The target, a proteasome endopeptidase complex subunit, belongs to the machine that breaks down proteins in cells. The site treated here poses a mixed chemical problem: greasy and aromatic side chains lie along its helices, while acids, amides and exposed backbone sit among them and around the rim. A binder must bury enough nonpolar surface to hold on, yet still satisfy the charged and polar groups it covers. Every structure and every verdict below is a prediction model's reading of the interface, and nothing was measured in a laboratory. Whether any of these designs binds is unknown.

Target sequence: MNGIQVDINHLKKGEVSLGTSIMAVTFDGGVILGADSRTTTGAYIANRVTDKLTRIDDKIWCCRSGSAADTQAVADIVQYHLELYTSQYGTPSIETAAAVFKTLTYENKDALSAGIIVAGYDDKKKKGEVYSIPLGGSVHKQKYAIAGSGSAFIYGYCDKNYRENMNKEETVEFVKHSLSQAIKWDGSSGGVIRLVILTESGVERLIFYPDEYENL

Starting binder, 70 residues: HDDDDEDERYESFRKFIKELSKLFKKLFEDLKDDFKKFGGDEDEFNEFKRLFFDFMLSTMREAFRLFRRQ

Structure prediction before any mutation:
Amino acid sequence: MNGIQVDINHLKKGEVSLGTSIMAVTFDGGVILGADSRTTTGAYIANRVTDKLTRIDDKIWCCRSGSAADTQAVADIVQYHLELYTSQYGTPSIETAAAVFKTLTYENKDALSAGIIVAGYDDKKKKGEVYSIPLGGSVHKQKYAIAGSGSAFIYGYCDKNYRENMNKEETVEFVKHSLSQAIKWDGSSGGVIRLVILTESGVERLIFYPDEYENL
Amino acid sequence: HDDDDEDERYESFRKFIKELSKLFKKLFEDLKDDFKKFGGDEDEFNEFKRLFFDFMLSTMREAFRLFRRQ
């Protein structure tokens, strides 16, 4: 079953696919990134638990989908670029980080299997922001974004249940429930649910195991 | 790629990019100090910075592109 762009880009035999359900959601006071933890090689589930939520800067993170190796290399380059940027200009905007991701992924779109969601908390604006970067497309600022093979199963749920200005606790439950549904229906998604929460006070990580989410 | 060879190639590339970023940081700091010593104005320095960051990103992007063609 081919979904969208990610399925068009062939991975080499043996290459690890993130195969993923990922999302990021703004809320009143911050942003939450969420992902499953399953990776695959061809039809088989790989044994490693992959962390698909990748730090770019203290409060700028990304959700990675597609090739595990390719998206990690892209994230490394963005991280190094923004380290020097920060030394000269201070903390980059989330839009700046997204633009750097776009520059790297757009020029390699024919060979690159990568879907990226960039999310962060902007201490100057005191708000969380989400940018989606579909393969070969423009950077899109959104109130929330979903991507990966599992997202096909949760568009309706997210559309119905997302509310602007949810509090942190409501947003955790929204992300957990959304990813639980994606994992339930998408055979390429599974494992644990990982969250990264970015607020004025910093970075918080949460993890939910199957017995905590399978009954939702 | 029975897998160890490809993992080693990617790890070597990641190390290369890490070291390249260190060289760009050192180069930038050295040039910044010289620019201030020469009395360049703020507008000229801002243009230099913009060109330097474009060059750094372009270089890393092309290195990644060439690595992936293998």

The starting design placed two helices against the target. From helix 1, Tyr10, Arg14, Ile17, Lys18, Ser21 and Phe28 faced a stripe running from Ala69 to Gln88. From helix 2, Lys49, Phe52, Phe53, Met56, Leu57, Met60, Arg61, Phe64 and Arg68 covered the same stripe from its other side and reached Thr103, Leu104, Glu107 and Leu112. Arg14 formed a salt bridge with Asp76, and Arg68 formed one with Asp70.

The first mutant carried the replacements Ile17Leu and Arg61Asn, and the pair was predicted to be helpful. Leu17 kept the contacts of Ile17 with the target's Ile77 and Tyr80. At position 61, on helix 2, the arginine had lain against Thr103, Leu104 and Glu107; the asparagine stayed on Leu104 and formed hydrogen bonds with Glu107 and Asn108. A short amide probably suits this polar edge, although the two replacements were not separated. Both were carried forward in the best design so far.

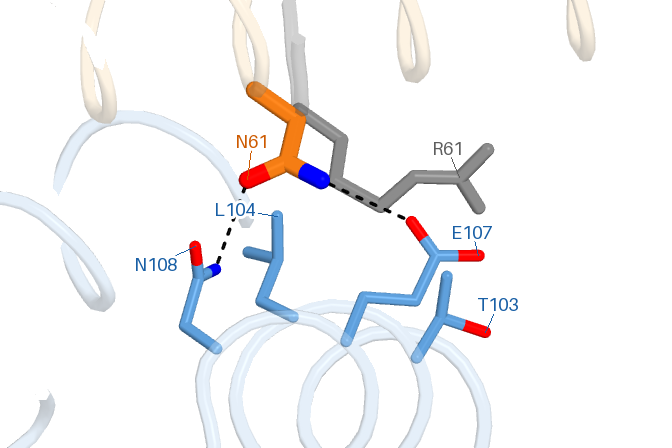
Close-up of Arg61Asn, with the old side chain in gray, the new one in orange and the target's Thr103, Leu104, Glu107 and Asn108 in blue. Only one of the repeated predictions is pictured each time, with dashes for its possible hydrogen bonds; a bond that most other predictions lack is treated as absent in the text.

Phe28Gln and Gln70Arg came next, and against the best design so far they were predicted to be severely damaging. Phe28, on helix 1, had rested on the target's Leu84 and Gln88. Gln28 formed a hydrogen bond with Gln88 but lost Leu84, and the binder's Phe52 lost Leu84 too. Arg70, in the tail, came only loosely near Lys12. The likeliest reason is that a polar amide could not replace an aromatic ring beside a leucine, though Arg70 also brought positive charge towards a lysine. Neither replacement was kept.

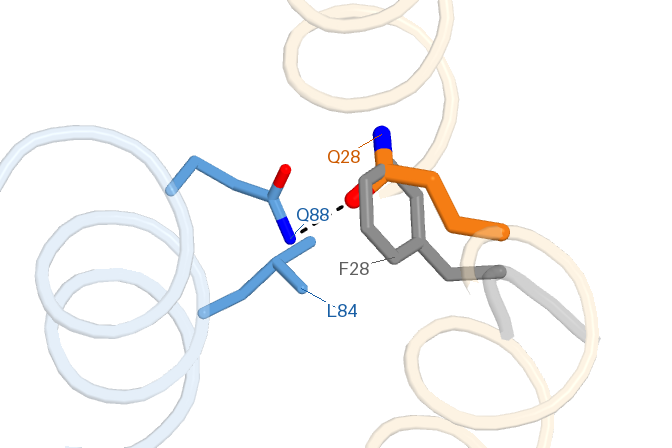
Close-up of Phe28Gln beside the target's Leu84 and Gln88.

In the next mutant, Arg14Met was combined with Arg65Gln, and the result was predicted to be harmful. Arg14 had touched Gln72 and paired with Asp76; Met14 lay against Ala73 and Asp76 without any salt bridge. On helix 2, Arg65 had bonded to Glu107, through both its charge and the backbone, and to Asn108, of which Gln65 held only Asn108. Both replacements removed a positive charge facing a target acid, which plausibly explains the loss. The best design so far stayed as it was.

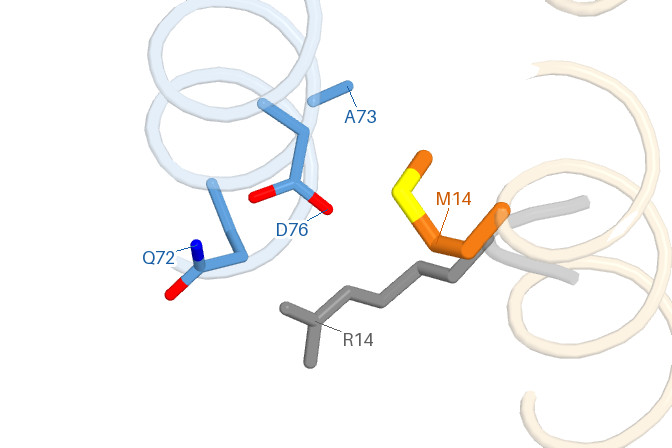
Close-up of Arg14Met beside the target's Gln72, Ala73 and Asp76.

Lys49Arg and Phe52His were then tried together on helix 2, and were predicted to be severely harmful. Arg49 kept the contacts of Lys49 with the target's Gln88 and Tyr89 and added hydrogen bonds to both. His52, however, had only a glancing contact with Leu84, where Phe52 had sat firmly. Phe28 also lost Leu84, Phe53 lost His81 and Leu57 lost Thr103. The smaller, more polar ring at position 52 may have weakened the greasy contact, and the new bonds at 49 did not make up for it. The mutant was set aside.

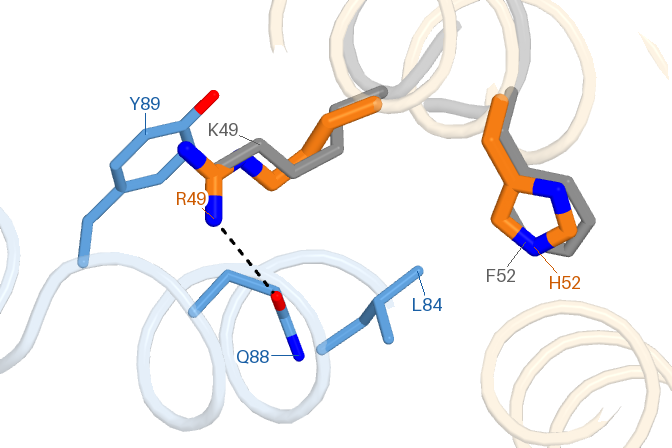
Close-up of Lys49Arg and Phe52His beside the target's Leu84, Gln88 and Tyr89.

The following mutant held Lys32Leu and Arg68Tyr, and was predicted to be damaging. Position 32 had little contact with Gln88 before or after. Arg68, near the end of helix 2, had lain on Asp70, Ala111 and Leu112, while its backbone bonded to Lys12. Tyr68 turned instead to Ala69 and Ala73, with a hydrogen bond to the backbone of Ala69. Elsewhere, the salt bridge between the binder's Lys25 and the target's Glu83 disappeared. A neutral ring could not offer Asp70 the positive charge of arginine, which may be why the mutant fell behind. Neither change was carried forward.

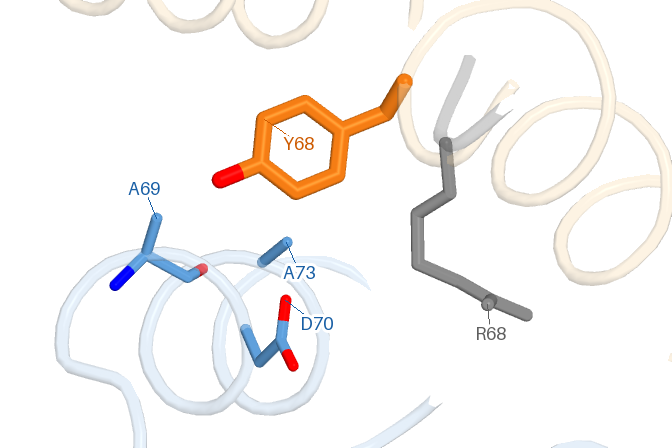
Close-up of Arg68Tyr beside the target's Ala69, Asp70 and Ala73, with the old binder laid onto the new pose.

Met60Ser and Phe67Trp, both on helix 2, made up the next mutant, and they were predicted to be advantageous. Met60 had covered the target's Ile77 and Tyr80; Ser60 kept only Ile77. Phe67 had made no lasting contact, whereas Trp67 settled over Ala69, Asp70 and Ala73. Tyr10 shifted from Ala69 to Ala73 and bonded to Asp76, while Arg14 gave up both Gln72 and its salt bridge with Asp76. The gain plausibly came from the larger aromatic surface reaching a patch of small alanines, but the pair was tested only together. Both replacements joined Leu17 and Asn61 in the best design so far.

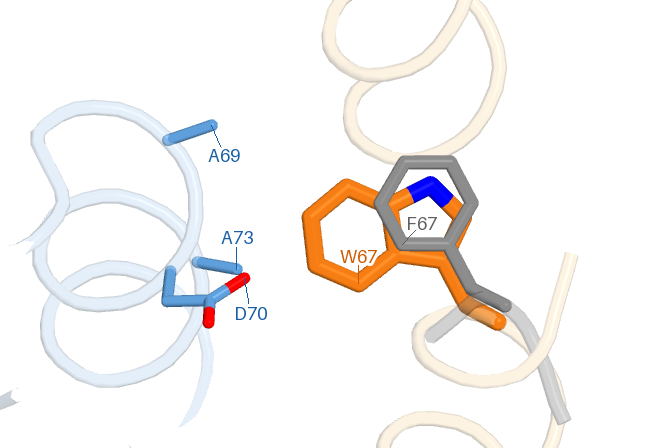
Close-up of Phe67Trp beside the target's Ala69, Asp70 and Ala73.

Ser21Leu and Arg65Lys were next, and against this updated design they were predicted to be severely damaging. Leu21, on helix 1, touched Tyr80 just as Ser21 had. Arg65 had bonded to the backbone of Glu107; Lys65 lost that bond and leaned on Asn108. Further away, Phe28 and Phe52 both lost Leu84, and Ser60 lost Ile77. The extra bulk at position 21 may have disturbed the neighboring contacts, but the lost bond at 65 is an equally open explanation. The best design so far was unchanged.

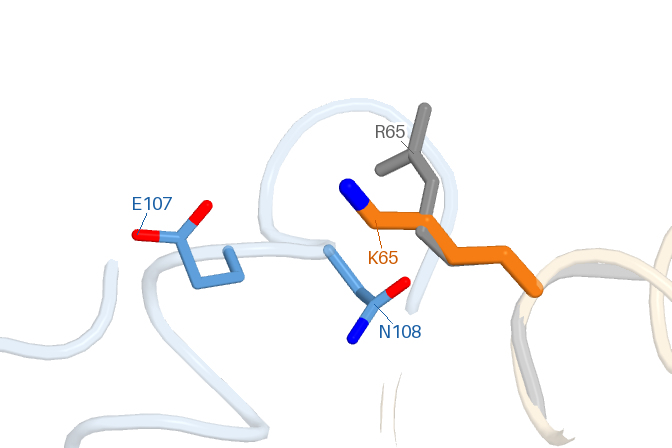
Close-up of Arg65Lys beside the target's Glu107 and Asn108.

Two helix 1 replacements followed, Phe13Tyr and Ser21Leu, and they were predicted to be severely harmful. Phe13 had lain against Ala73, but Tyr13 made only faint contact with Ala73 and Ile77. Leu21 still met Tyr80. Arg14 regained its salt bridge with Asp76, yet Phe28 lost Leu84 and Lys49 lost Gln88. The added hydroxyl at position 13 probably sat poorly beside nonpolar neighbors, although Leu21 could equally be responsible. Both were dropped.

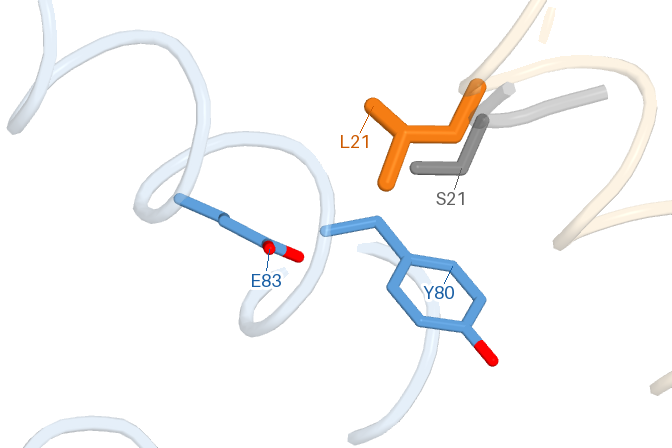
Close-up of Ser21Leu beside the target's Tyr80 and Glu83.

The next mutant paired Lys49Val with Arg68Ile, and was predicted to be severely damaging. Val49 kept Tyr89 but lost Gln88. At position 68 the losses were greater: in the best design so far, Arg68 lay on Asp70, Ala111 and Leu112, paired its charge with Asp70, bonded to the backbone of Ala111 and, through its own backbone, to Lys12. Ile68 had only Asn108 and Ala111 left to touch. An uncharged side chain cannot form the salt bridge with Asp70, a probable part of the cost. The design to beat stayed the same.

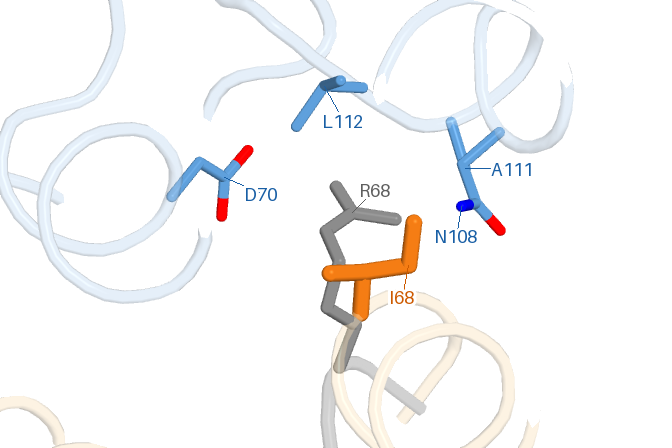
Close-up of Arg68Ile beside the target's Asp70, Asn108, Ala111 and Leu112.

With Asp3Glu and Phe53Leu, the mutant was predicted to be tolerated, about level with the best design so far. Asp3, near the start of helix 1, had scarcely met Thr41; Glu3 lay against Ala46. Phe53, in the middle of helix 2, had covered the target's His81, Leu84, Tyr85, Gln88 and Tyr89, and Leu53 kept all of these but Gln88. Met56 picked up Tyr80. Leucine is still greasy enough to cover most of this surface, which fits the neutral result. With no gain, neither replacement was carried forward.

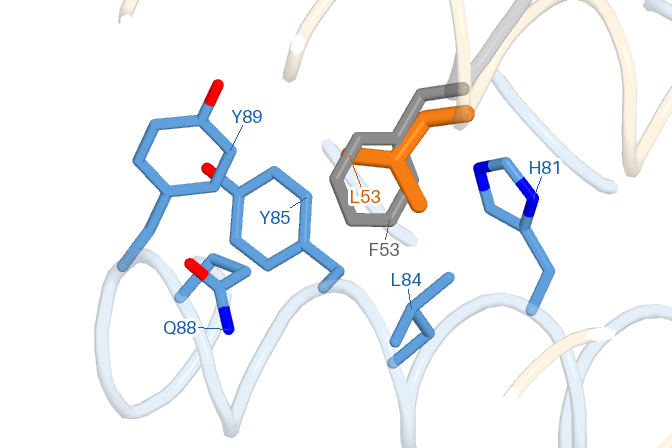
Close-up of Phe53Leu beside the target's His81, Leu84, Tyr85, Gln88 and Tyr89.

Leu57Thr and Trp67Gln were combined on helix 2, and were predicted to be severely harmful. Leu57 had filled a nonpolar spot formed by Val100, Thr103 and Leu104, and Trp67 had covered Ala69, Asp70 and Ala73. For the mutant, the model could not place the binder with any certainty, so no new contacts can be read. Both replacements put polar groups where nonpolar surface had been buried, which probably weakened the predicted hold, but their shares cannot be told apart. The mutant was not kept.

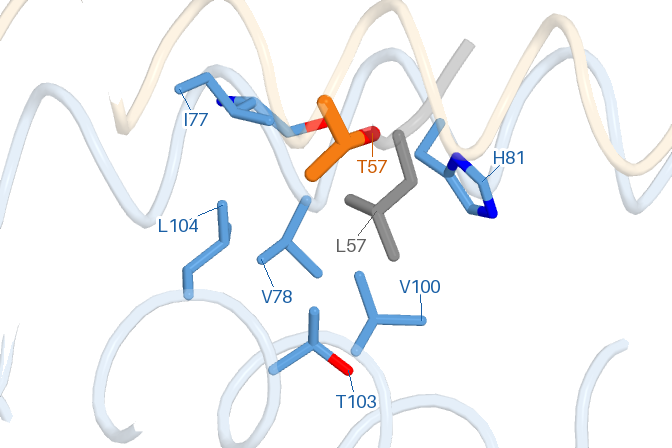
Close-up of Leu57Thr beside the target's Ile77, Val78, His81, Val100, Thr103 and Leu104, with the mutant laid onto the earlier design's pose.

Asp3Ala was tried with Gln70Tyr, and the mutant was predicted to be severely damaging. Ala3 made slight contact with Gly14, Val16 and Thr41, much as Asp3 had with Thr41. In the tail, the backbone of Gln70 had bonded to Lys12, and Tyr70 had no lasting contact at all. Phe64 and Trp67 both lost Asp70. The bulkier ring may have shifted the tail, but these contacts only partly account for so large a drop. The best design so far remained in place.

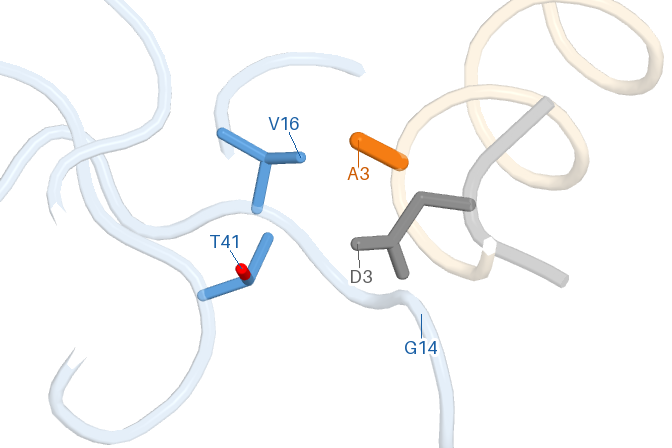
Close-up of Asp3Ala beside the target's Gly14, Val16 and Thr41.

The mutant with Lys25Arg and Arg68Asn was predicted to be severely harmful. Lys25, on helix 1, had formed a salt bridge with the target's Glu83; Arg25 kept the charge but only grazed Glu83 and Leu84. Asn68 retained the hydrogen bond to the backbone of Ala111 and lost everything else Arg68 had held, including Asp70. Arg65 also lost its bond to the backbone of Glu107. The missing charge opposite Asp70 is a likely contributor, with the weakened pairing at Glu83 another. Neither replacement was retained.

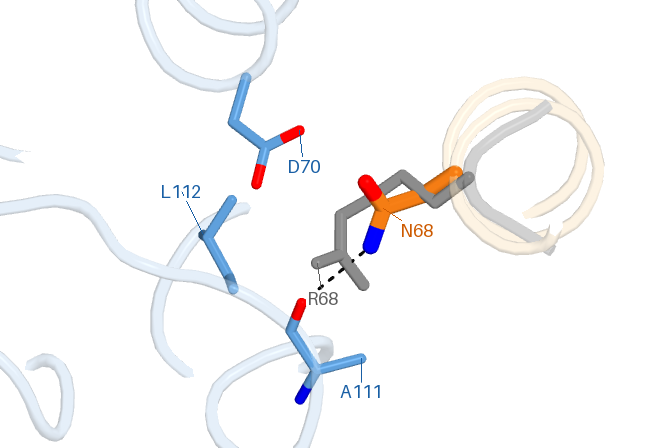
Close-up of Arg68Asn beside the target's Asp70, Ala111 and Leu112.

Leu17Phe and Ser21Gly, both on helix 1, were predicted to be severely damaging. Leu17 had rested on Ile77 and Tyr80, and Ser21 on Tyr80. The model found no dependable position for this mutant, so what the new residues did remains unseen. One replacement added bulk and the other removed a side chain on the same face of the helix, and either could have upset the fit around Tyr80. The best design so far was kept.

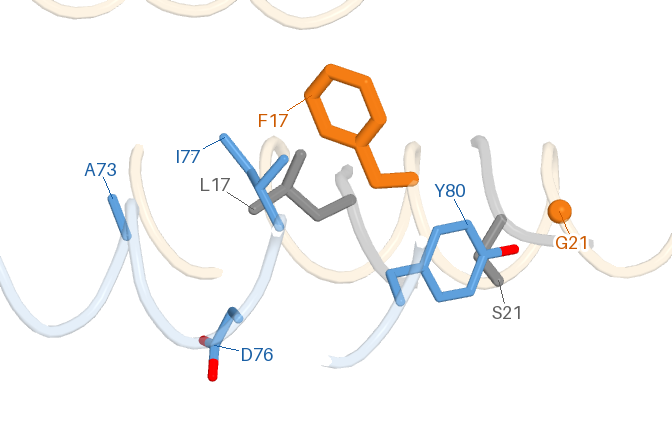
Close-up of Leu17Phe and Ser21Gly beside the target's Ala73, Asp76, Ile77 and Tyr80.

Next, Phe53Leu was joined by Phe64Tyr, and the mutant was predicted to be severely harmful. Leu53 lost only Gln88, as it had beside Glu3. Phe64 had been surrounded by Asp70, Ala73, Val74, Ile77, Asn108 and Leu112; Tyr64 bonded to Asp70 but lost Val74 and Leu112. Since Phe53Leu had been tolerated in other company, suspicion falls on Tyr64, whose hydroxyl probably suits this mostly greasy pocket poorly. Neither replacement went forward.

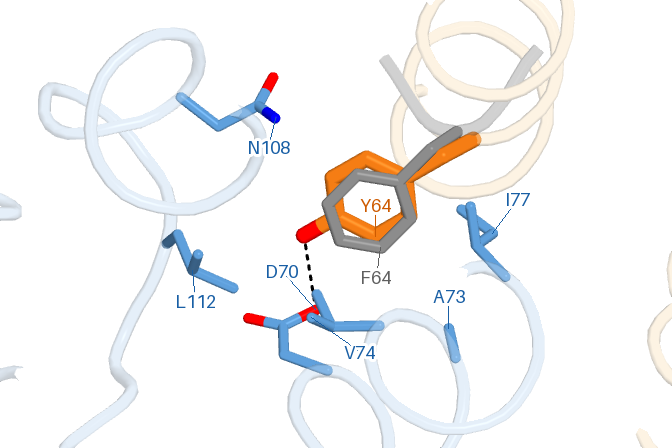
Close-up of Phe64Tyr beside the target's Asp70, Ala73, Val74, Ile77, Asn108 and Leu112.

Phe28Leu and Phe53Leu together were predicted to be damaging. Leu28 kept Gln88 but lost Leu84, and Phe52 lost Leu84 as well. Leu53 again missed only Gln88. Arg14 recovered its salt bridge with Asp76, which did not rescue the mutant. Leucine is greasy but smaller than phenylalanine, so position 28 probably needs the larger ring to cover Leu84. The best design so far did not change.

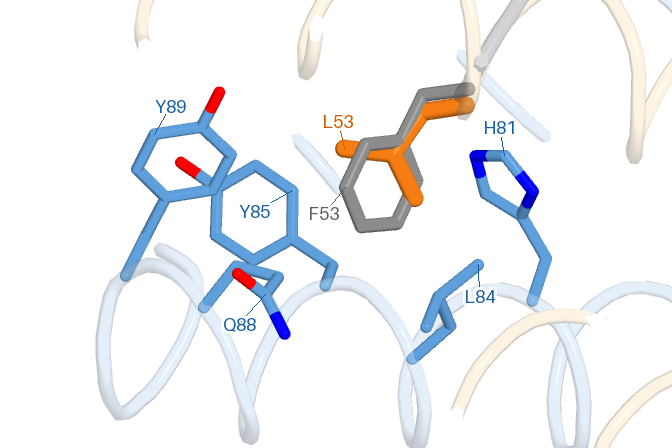
Close-up of Phe53Leu beside the target's His81, Leu84, Tyr85, Gln88 and Tyr89.

The mutant with Glu29Leu and Arg68Trp was predicted to be severely damaging. Glu29 had hardly met Gln88, and Leu29 met nothing. Trp68 covered Ala69, Asp70 and Ala73 and bonded to Asp70, but gave up Ala111, Leu112, the salt bridge and the backbone bond to Lys12. Lys49 also lost Gln88, and Leu57 lost Val100. A neutral ring, even one that bonds to Asp70, probably does not replace arginine's charge. The mutant was set aside.

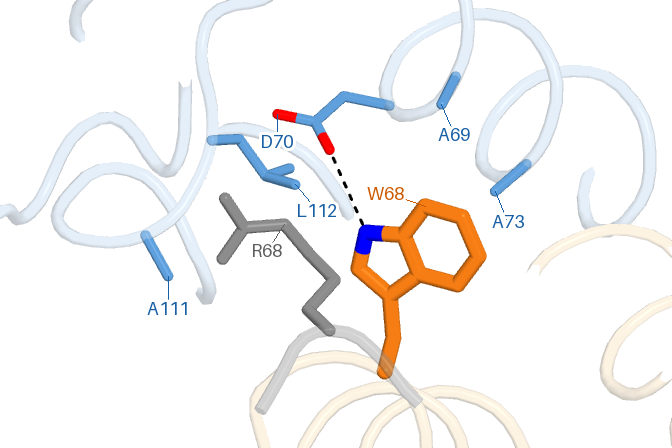
Close-up of Arg68Trp beside the target's Ala69, Asp70, Ala73, Ala111 and Leu112.

Lys49Gly and Arg68Lys were predicted to be harmful. Gly49, having no side chain, lost Gln88 and was left with a trace of contact with Tyr89. Lys68 preserved the salt bridge with Asp70 and the bond to the backbone of Ala111, but lost Leu112 and the backbone bond to Lys12. Phe52 lost Leu84, and Phe53 lost Gln88. The missing side chain at 49 is a plausible cause, though the shorter reach at 68 cannot be excluded. Neither replacement was adopted.

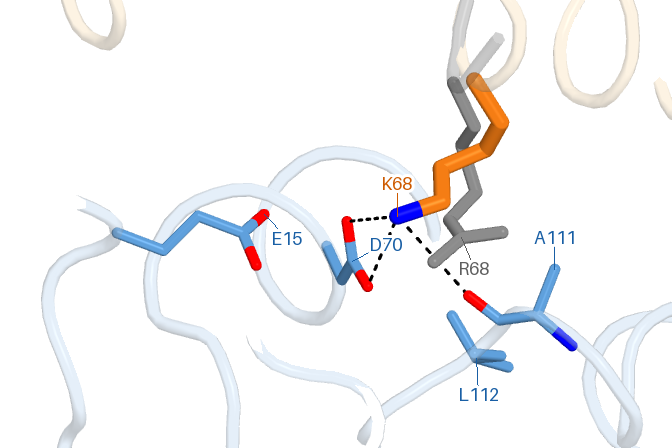
Close-up of Arg68Lys beside the target's Glu15, Asp70, Ala111 and Leu112.

The overall best was therefore the mutant that introduced Ser60 and Trp67 on top of Leu17 and Asn61. It was predicted to be far better than the starting design, with a confidently modelled interface.

Final binder: HDDDDEDERYESFRKFLKELSKLFKKLFEDLKDDFKKFGGDEDEFNEFKRLFFDFMLSTSNEAFRLWRRQ

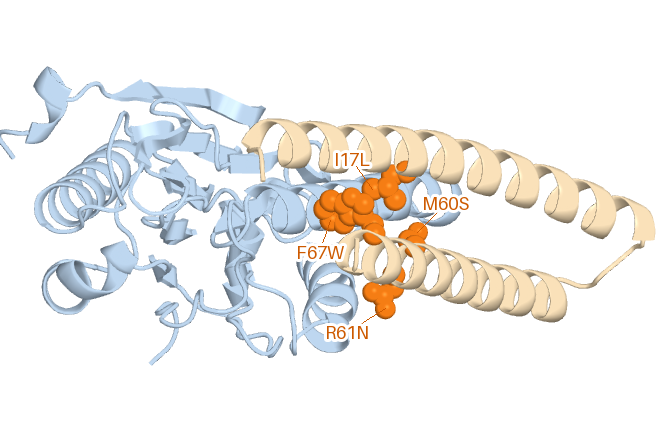
The whole final complex, with the target in pale blue, the binder in pale orange and the side chains that differ from the start as orange spheres.

For this target, the predictions favor a greasy core with charge placed precisely at its edge. Around Leu84 and Gln88 they favor phenylalanine at binder positions 28 and 52, since each polar or smaller substitute came with a loss; position 53 seems more forgiving, and leucine was tolerated there in one pairing. Leu57 suits the nonpolar spot at Val100 and Leu104, Phe64 the pocket lined by Ala73, Val74, Ile77 and Leu112, and Trp67 the alanines at 69 and 73. Threonine, tyrosine and glutamine, respectively, fared badly at these three positions, though always beside a second replacement.

At the rim, Arg68 looks most valuable: it answers Asp70 and the backbone of Ala111 together, and tyrosine, isoleucine, asparagine, tryptophan and lysine all fell behind in their pairings. Arg65, facing Glu107, and Lys25, facing Glu83, also appear worth keeping, as does Lys49 beside Gln88 and Tyr89. Asn61 offers a short polar side chain to Asn108. Near Tyr80, leucine at 17 and serine at 21 are favored over the alternatives tried. What to avoid, on this evidence, is polarity in the greasy core, loss of positive charge opposite the target's acids, and changes of size on the helix 1 face that meets Tyr80. Because the replacements were made in pairs, most of these preferences remain inferences about single positions.